The starting design is an antibody Fv that sits against a bacterial muconolactone isomerase domain-containing protein, with its heavy chain mainly on a helical surface and its light chain reaching a neighbouring loop. Nothing here was measured: the structures and all effects on binding are computed predictions.

Target sequence: MPKTNGILTILSRKPSVNAEQIMKVMPAEIRATVKLYLEGKIQQWFMQADGGGVIFILNCKEVEEARGIIEGLPFSTESLVDEQYIPIGPLLPLGILLDDKKPE

Starting design: VH: EVKLLESGGGLVQPGGSLKLSCAASGFDFLLNSMNWVRQAPGKGLEWIGEIDPAGSTINYTPSLKDKFIISRDNAKNTLYLQMIKVRSEDTALYYCVREYFFLNIIVSWGQGTLVTVSA VL: QAVVTQESALTTSPGETVTLTCRSSTGAITNSNGANWVQEKPDHLFTGLIGGRNDRVPGVPARFSGSLIGDKAALTITGAQTEDEAIYFCALRYNDLLVFGGGTKLTVL

Numbering runs sequentially along each chain, and antibody residues are marked heavy or light. Heavy Tyr100 and Leu103, in CDR-H3, rest on target Ala19 and Met23, while heavy Phe102 meets target Met47 and heavy Leu31 meets target Pro27. The light chain is more polar in its contacts. In CDR-L2, light Arg53 forms a salt bridge with target Asp50, hydrogen-bonds to its backbone and lies along target Gly51 and Gly52. Light Asp55 pairs with target Arg13, and light Ser32 and Pro58 touch target Asp50 and Glu20, respectively. Each variant is made from the best design so far, the incumbent, and compared with it.

## Variant 1: heavy 100, light 32

Heavy Tyr100Ile with light Ser32Lys leaves predicted binding essentially unchanged. The isoleucine keeps target Met23 but gives up Ala19, and the lysine, in CDR-L1, shifts from target Asp50 to Ala49. Heavy Phe102 also picks up target Ile22. An aromatic ring appears dispensable at heavy 100, and the starting design remains the incumbent.

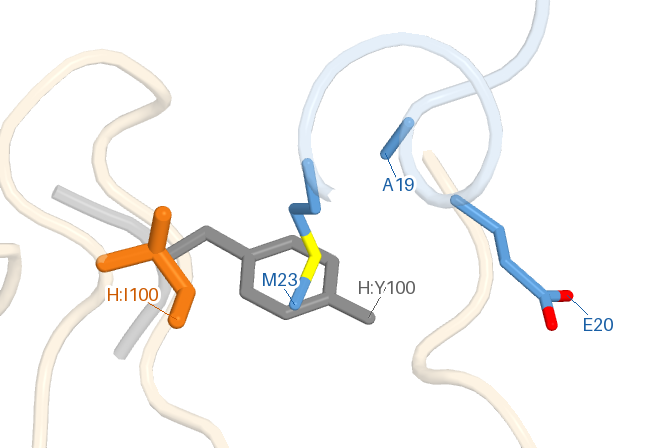
Heavy Tyr100Ile beside target Ala19, Glu20 and Met23, with the old side chain gray, the new one orange and target residues blue. Each close-up shows one of several predicted models, with close polar atoms joined by dashes; the description keeps to bonds found in a majority of the models.

## Variant 2: heavy 31 and 101

Heavy Leu31Met with heavy Phe101Pro scores above the incumbent, and both changes are carried forward. In CDR-H1, leucine reaches only target Pro27, whereas the longer, flexible methionine also reaches target Met26. The proline, like the phenylalanine before it, only grazes target Met23, so any contribution may come from stiffening CDR-H3. The two effects cannot be separated.

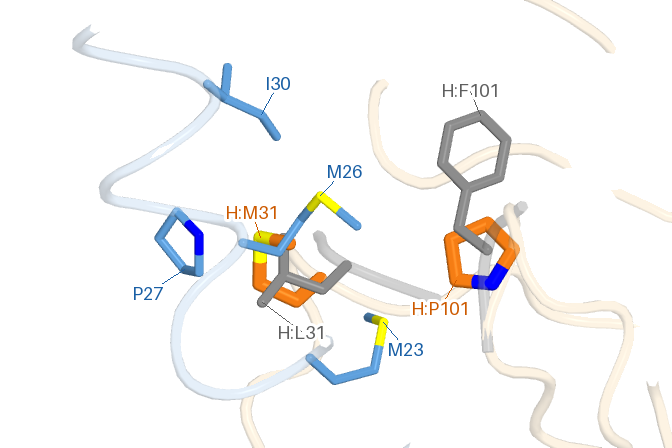
Heavy Leu31Met and Phe101Pro with target Met23, Met26, Pro27 and Ile30.

## Variant 3: light 55 and 58

Light Asp55Ser with light Pro58Arg reduces predicted binding. Serine replaces the salt bridge to target Arg13 with a hydrogen bond and leaves target Ala19. The new arginine lies against target Glu20, as proline does, without forming a salt bridge. Light Arg53 also loses its hydrogen bond to the target backbone, suggesting that the polar contacts of CDR-L2 depend on one another.

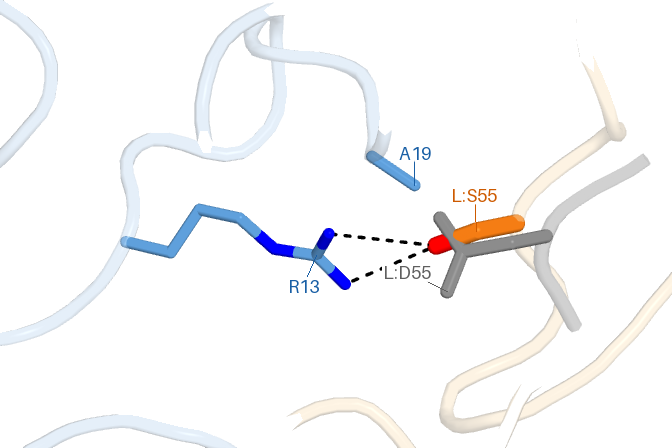
Light Asp55Ser with target Arg13 and Ala19.

## Variant 4: heavy 31 and 100

The reversion heavy Met31Leu, paired with heavy Tyr100Trp, scores about level with the incumbent and is not kept. Leucine gives up target Met26. Tryptophan still covers target Ala19 and Met23, and leans on Glu20 where tyrosine makes a hydrogen bond. Either the larger ring offsets the reversion, or heavy Pro101 accounts for much of the earlier predicted gain.

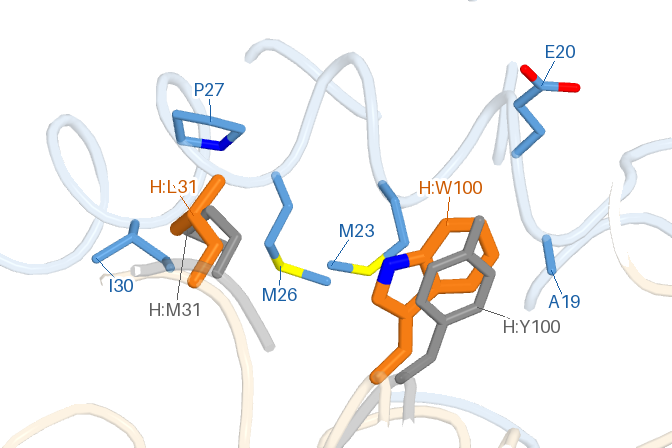
Heavy Tyr100Trp and Met31Leu with target Ala19, Glu20, Met23, Met26 and Pro27.

## Variant 5: heavy 103, light 55

Heavy Leu103Tyr with light Asp55Ser brings a large predicted loss. In the incumbent, the leucine nestles among target Ala19, Ile22 and Met23, and the aspartate pairs with target Arg13. The variant cannot be placed reliably on the target, so its contacts are unknown. Tyrosine may be too bulky here, compounding the removal of the charge pair.

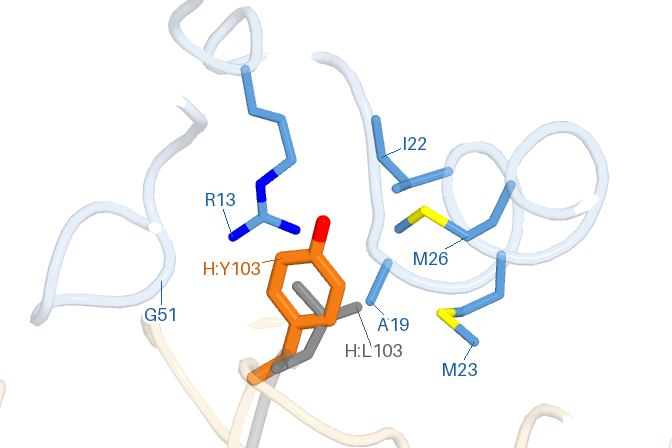
Heavy Leu103Tyr with target residues including Ala19, Ile22 and Met23.

## Variant 6: heavy 107, light 98

With heavy Val107Leu and light Leu98Trp, predicted binding is improved, and this variant becomes the incumbent. Valine has no stable contact, but leucine, one carbon longer, reaches from CDR-H3 to target Met23. Heavy Phe102 gains target Ile30, while heavy Tyr100 loses target Ala19. Light 98, in CDR-L3, makes no lasting contact in either form. Extra hydrophobic cover is the likelier explanation, although the tryptophan could act indirectly.

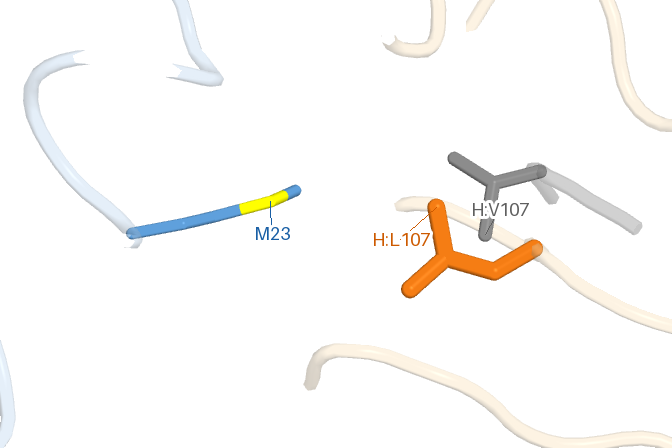
Heavy Val107Leu with target Met23.

## Variant 7: heavy 107, light 31

Heavy Leu107Phe with light Asn31Phe scores far below the incumbent. Although larger than leucine, the ring at heavy 107 only brushes target Met23, which suggests that shape matters more than bulk. Light 31 stays at the fringe of target Asp50 before and after. The contacts alone do not explain so large a fall.

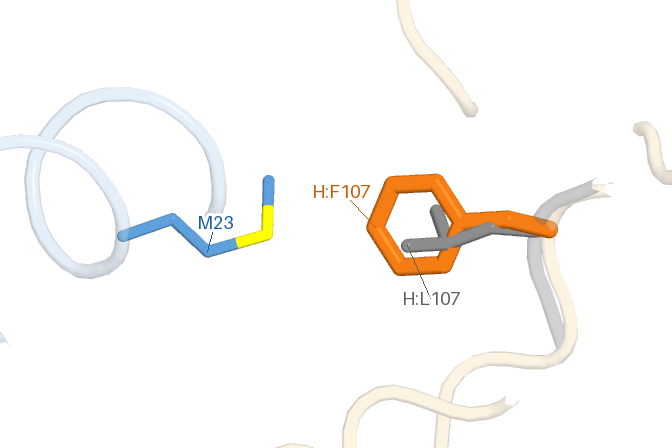
Heavy Leu107Phe with target Met23.

## Variant 8: light 53 and 56

Light Arg53Phe with light Arg56Asp sharply reduces predicted binding. Phenylalanine still lies along target Asp50, Gly51 and Gly52, but can form neither the salt bridge nor the backbone hydrogen bond. Removing a positive charge near target Arg13 evidently does not compensate. At light 56, aspartate loses a faint contact with target Ala19 and makes CDR-L2 more negative still.

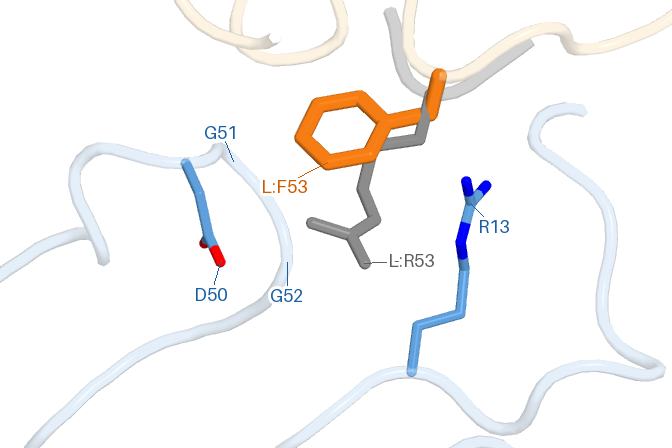
Light Arg53Phe with target Arg13, Asp50, Gly51 and Gly52.

## Variant 9: heavy 31 and 101

Heavy Met31Phe and heavy Pro101Ile together give a predicted loss. Methionine now spans target Met26, Pro27 and Ile30, and the rigid ring retains only the last two. Isoleucine, like proline, hardly reaches target Met47. Poorer fit to the helix, a looser CDR-H3 or both could be responsible.

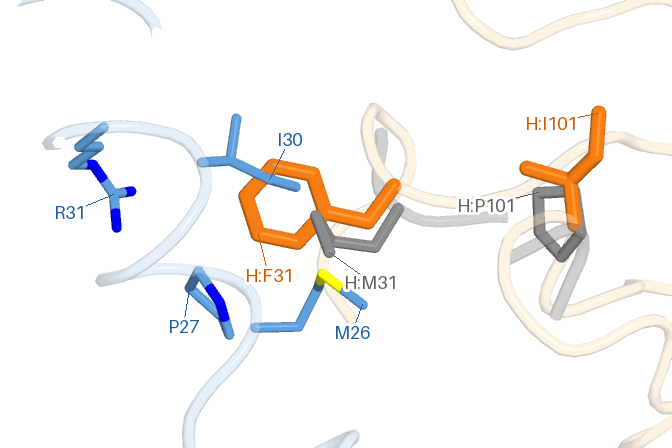
Heavy Met31Phe and Pro101Ile with target Met26, Pro27, Ile30 and Arg31.

## Variant 10: heavy 100, light 32

Heavy Tyr100Phe with light Ser32Glu makes no appreciable difference to predicted binding, so the incumbent stands. Phenylalanine preserves the contacts with target Met23 and Met26, implying that the hydroxyl adds little. Glutamate settles more closely against target Ala49 and Asp50, and heavy Ile105 and light Pro58 gain target Met23, all without net benefit.

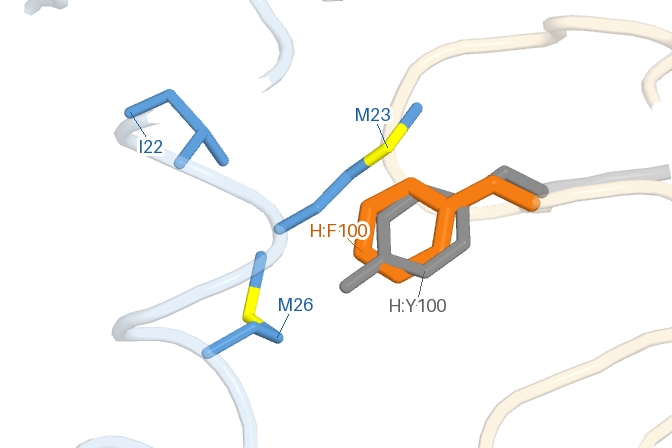
Heavy Tyr100Phe with target Ile22, Met23 and Met26.

## Variant 11: heavy 102, light 56

Combining heavy Phe102His with light Arg56Phe produces a large predicted loss. Heavy Phe102 bridges target Met26, Ile30 and Met47, whereas histidine keeps only Met47. Light 56 loses its marginal contact with target Ala19, and heavy Leu103 leaves target Ile22, although heavy Met31 gains target Met23. A smaller, polar ring probably suits this oily patch poorly, but the change is not tested alone.

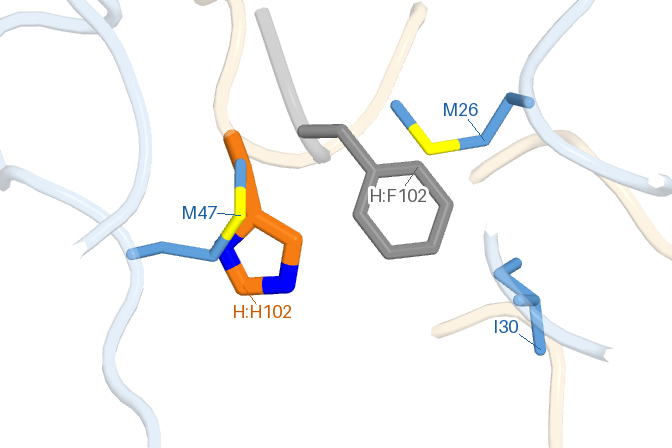
Heavy Phe102His with target Met26, Ile30 and Met47.

## Variant 12: light 32 and 53

Light Ser32Thr with light Arg53Leu scores far below the incumbent. Threonine, like serine, merely skims target Ala49 and Asp50. Leucine, short and uncharged, forfeits both polar bonds to target Asp50 and most contact with that loop, while heavy Phe102 slips off target Ile30. The missing arginine is the more plausible cause.

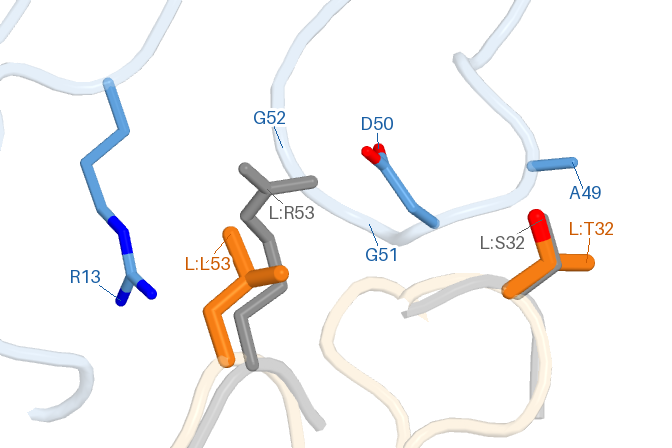
Light Arg53Leu and Ser32Thr with target Arg13 and Ala49 to Gly52.

## Variant 13: light 32 and 53

With light Ser32Arg and light Arg53Trp, predicted binding is greatly reduced. Tryptophan retains the backbone hydrogen bond to target Asp50 but loses the salt bridge and target Gly51. The new arginine touches target Asp50 without restoring the charge pair. Elsewhere, light Asp55 gains a hydrogen bond to the target Ala19 backbone, and heavy Phe102 loses target Ile30. The positive charge apparently needs precise placement.

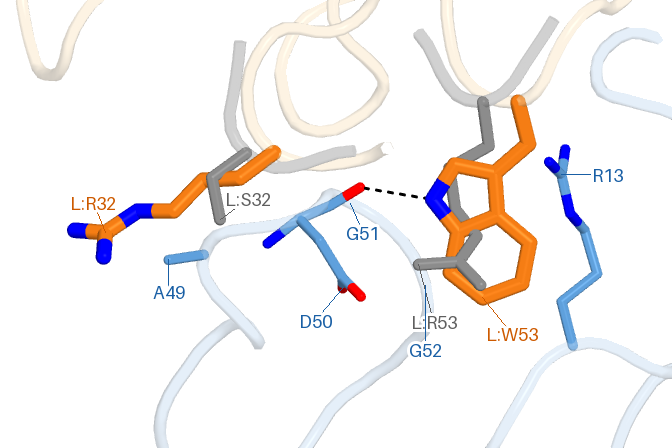
Light Arg53Trp and Ser32Arg with target Arg13 and Ala49 to Gly52.

## Variant 14: light 34 and 56

Light Gly34Phe with light Arg56Lys yields a predicted gain, and both changes pass into the incumbent. Where glycine offers no side chain, phenylalanine extends from CDR-L1 onto target Asp50 and Gly51, whose exposed backbone can accommodate a flat ring. Lysine preserves the charge at light 56 and its slight contact with target Ala19. The added ring probably explains the gain, which comes even though heavy Phe102 loses target Met47.

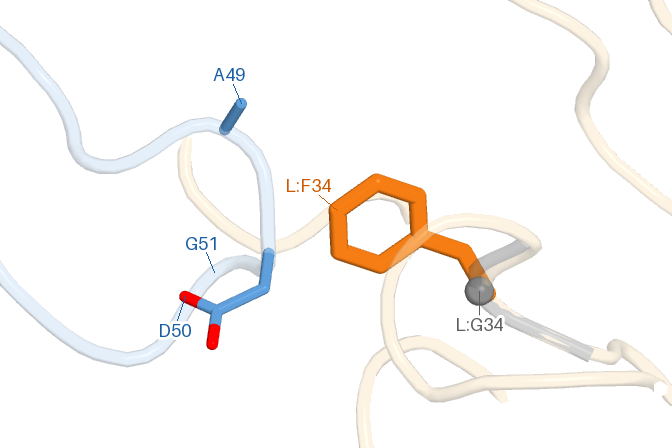
Light Gly34Phe with target Ala49, Asp50 and Gly51.

## Variant 15: heavy 100, light 32

Heavy Tyr100Lys with light Ser32His causes a steep predicted loss. Lysine keeps target Met23 but not Met26; heavy Met31 also loses target Met26, and heavy Leu103 loses target Ala19. Histidine sits closer to target Ala49 and Asp50, and heavy Phe102 regains target Met47. Since three hydrophobic replacements are tolerated at heavy 100, a charge among the target methionines is the likely problem.

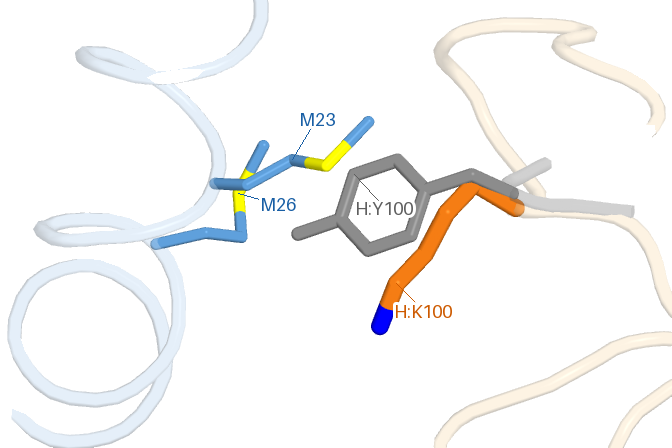
Heavy Tyr100Lys with target Met23 and Met26.

## Variant 16: heavy 101, light 53

The variant carrying heavy Pro101Val and light Arg53Trp scores far below the incumbent. This time tryptophan makes no stable contact, so all the interactions of arginine with target Asp50, Gly51 and Gly52 disappear. Valine loses only a glancing contact with target Met47, though it may also relax CDR-H3.

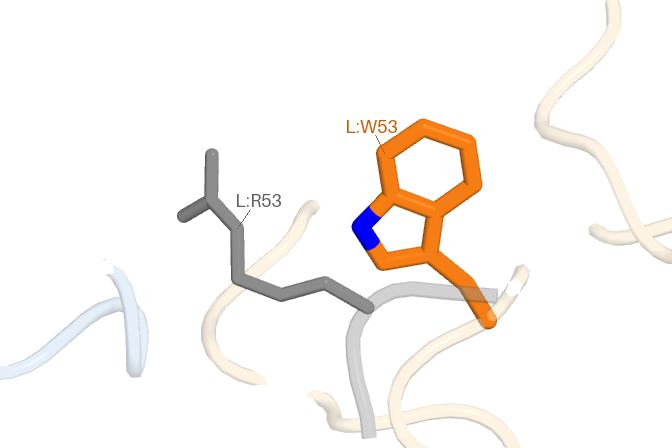
Light Arg53Trp, with the old binder laid onto the new pose and no target residue near enough to draw.

## Variant 17: heavy 31, light 58

Heavy Met31Glu with light Pro58Met strongly reduces predicted binding. Glutamate gives up the close fit to target Met26, Pro27 and Ile30, only grazing Met23 and Pro27. CDR-H3 contacts shift too, adding target Ala19, Met23 and Met47 while heavy Tyr100 leaves target Met26. Light 58 keeps target Glu20, which points to the carboxylate facing a nonpolar surface as the main cost.

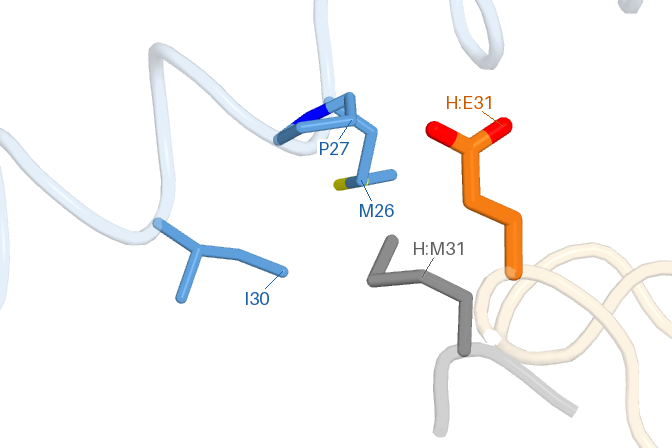
Heavy Met31Glu with target Met26, Pro27 and Ile30.

## Variant 18: heavy 102, light 53

Heavy Phe102Tyr with light Arg53Lys gives a large predicted loss. Tyrosine keeps target Met26 but trades Ile30 for Met47. Lysine retains the charge yet makes neither polar bond to target Asp50, suggesting that the reach and forked shape of arginine matter. Heavy Met31, heavy Tyr100 and light Pro58 also lose target Ile30, Met26 and Glu20, respectively. Either change could contribute.

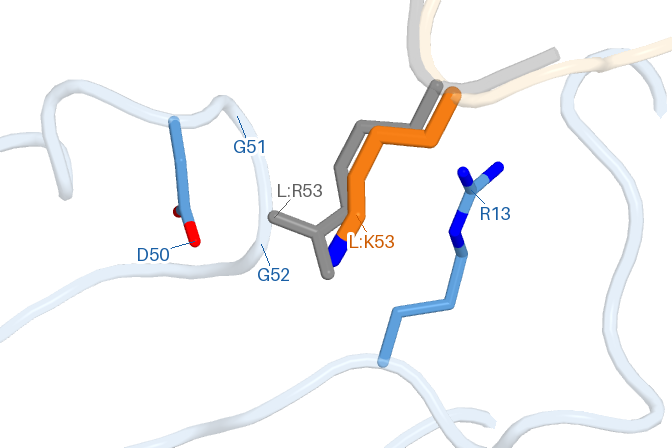
Light Arg53Lys with target Arg13, Asp50, Gly51 and Gly52.

## What the predictions favor

The best design is variant 14, which scores far above the start and has a confidently predicted interface. It carries heavy Leu31Met, Phe101Pro and Val107Leu, with light Gly34Phe, Arg56Lys and Leu98Trp.

Final design: VH: EVKLLESGGGLVQPGGSLKLSCAASGFDFLMNSMNWVRQAPGKGLEWIGEIDPAGSTINYTPSLKDKFIISRDNAKNTLYLQMIKVRSEDTALYYCVREYPFLNIILSWGQGTLVTVSA VL: QAVVTQESALTTSPGETVTLTCRSSTGAITNSNFANWVQEKPDHLFTGLIGGRNDKVPGVPARFSGSLIGDKAALTITGAQTEDEAIYFCALRYNDLWVFGGGTKLTVL

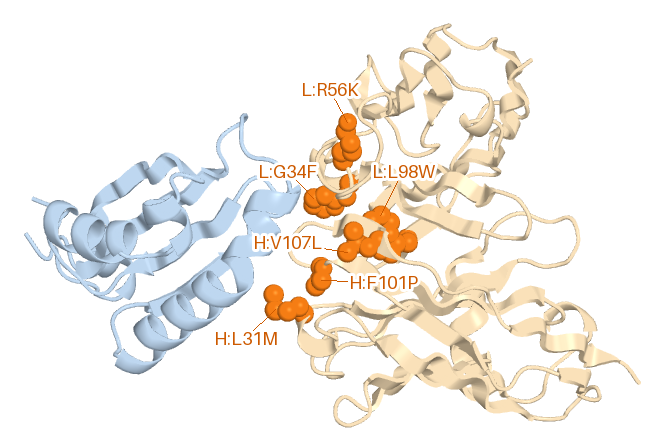
The final complex, with the target pale blue, the binder pale orange and side chains that differ from the start as orange spheres.

Because changes come in pairs, preferences at single positions remain inferences. Over the helical surface from target Ala19 to Ile30, the predictions favor fitted hydrophobic side chains: methionine or perhaps leucine at heavy 31, phenylalanine at heavy 102, and leucine at heavy 103 and 107. Heavy 100 accepts tyrosine, phenylalanine, tryptophan or isoleucine, and proline at heavy 101 may support the loop.

Around target Asp50, they favor arginine at light 53, since every variant replacing it suffers a large predicted loss, together with phenylalanine at light 34. Aspartate at light 55 complements target Arg13, while light 32 tolerates either charge. The changes to avoid are charged or more polar side chains at heavy 31, 100 and 102, aromatic rings at heavy 31, 103 and 107, and anything that breaks either light-chain salt bridge.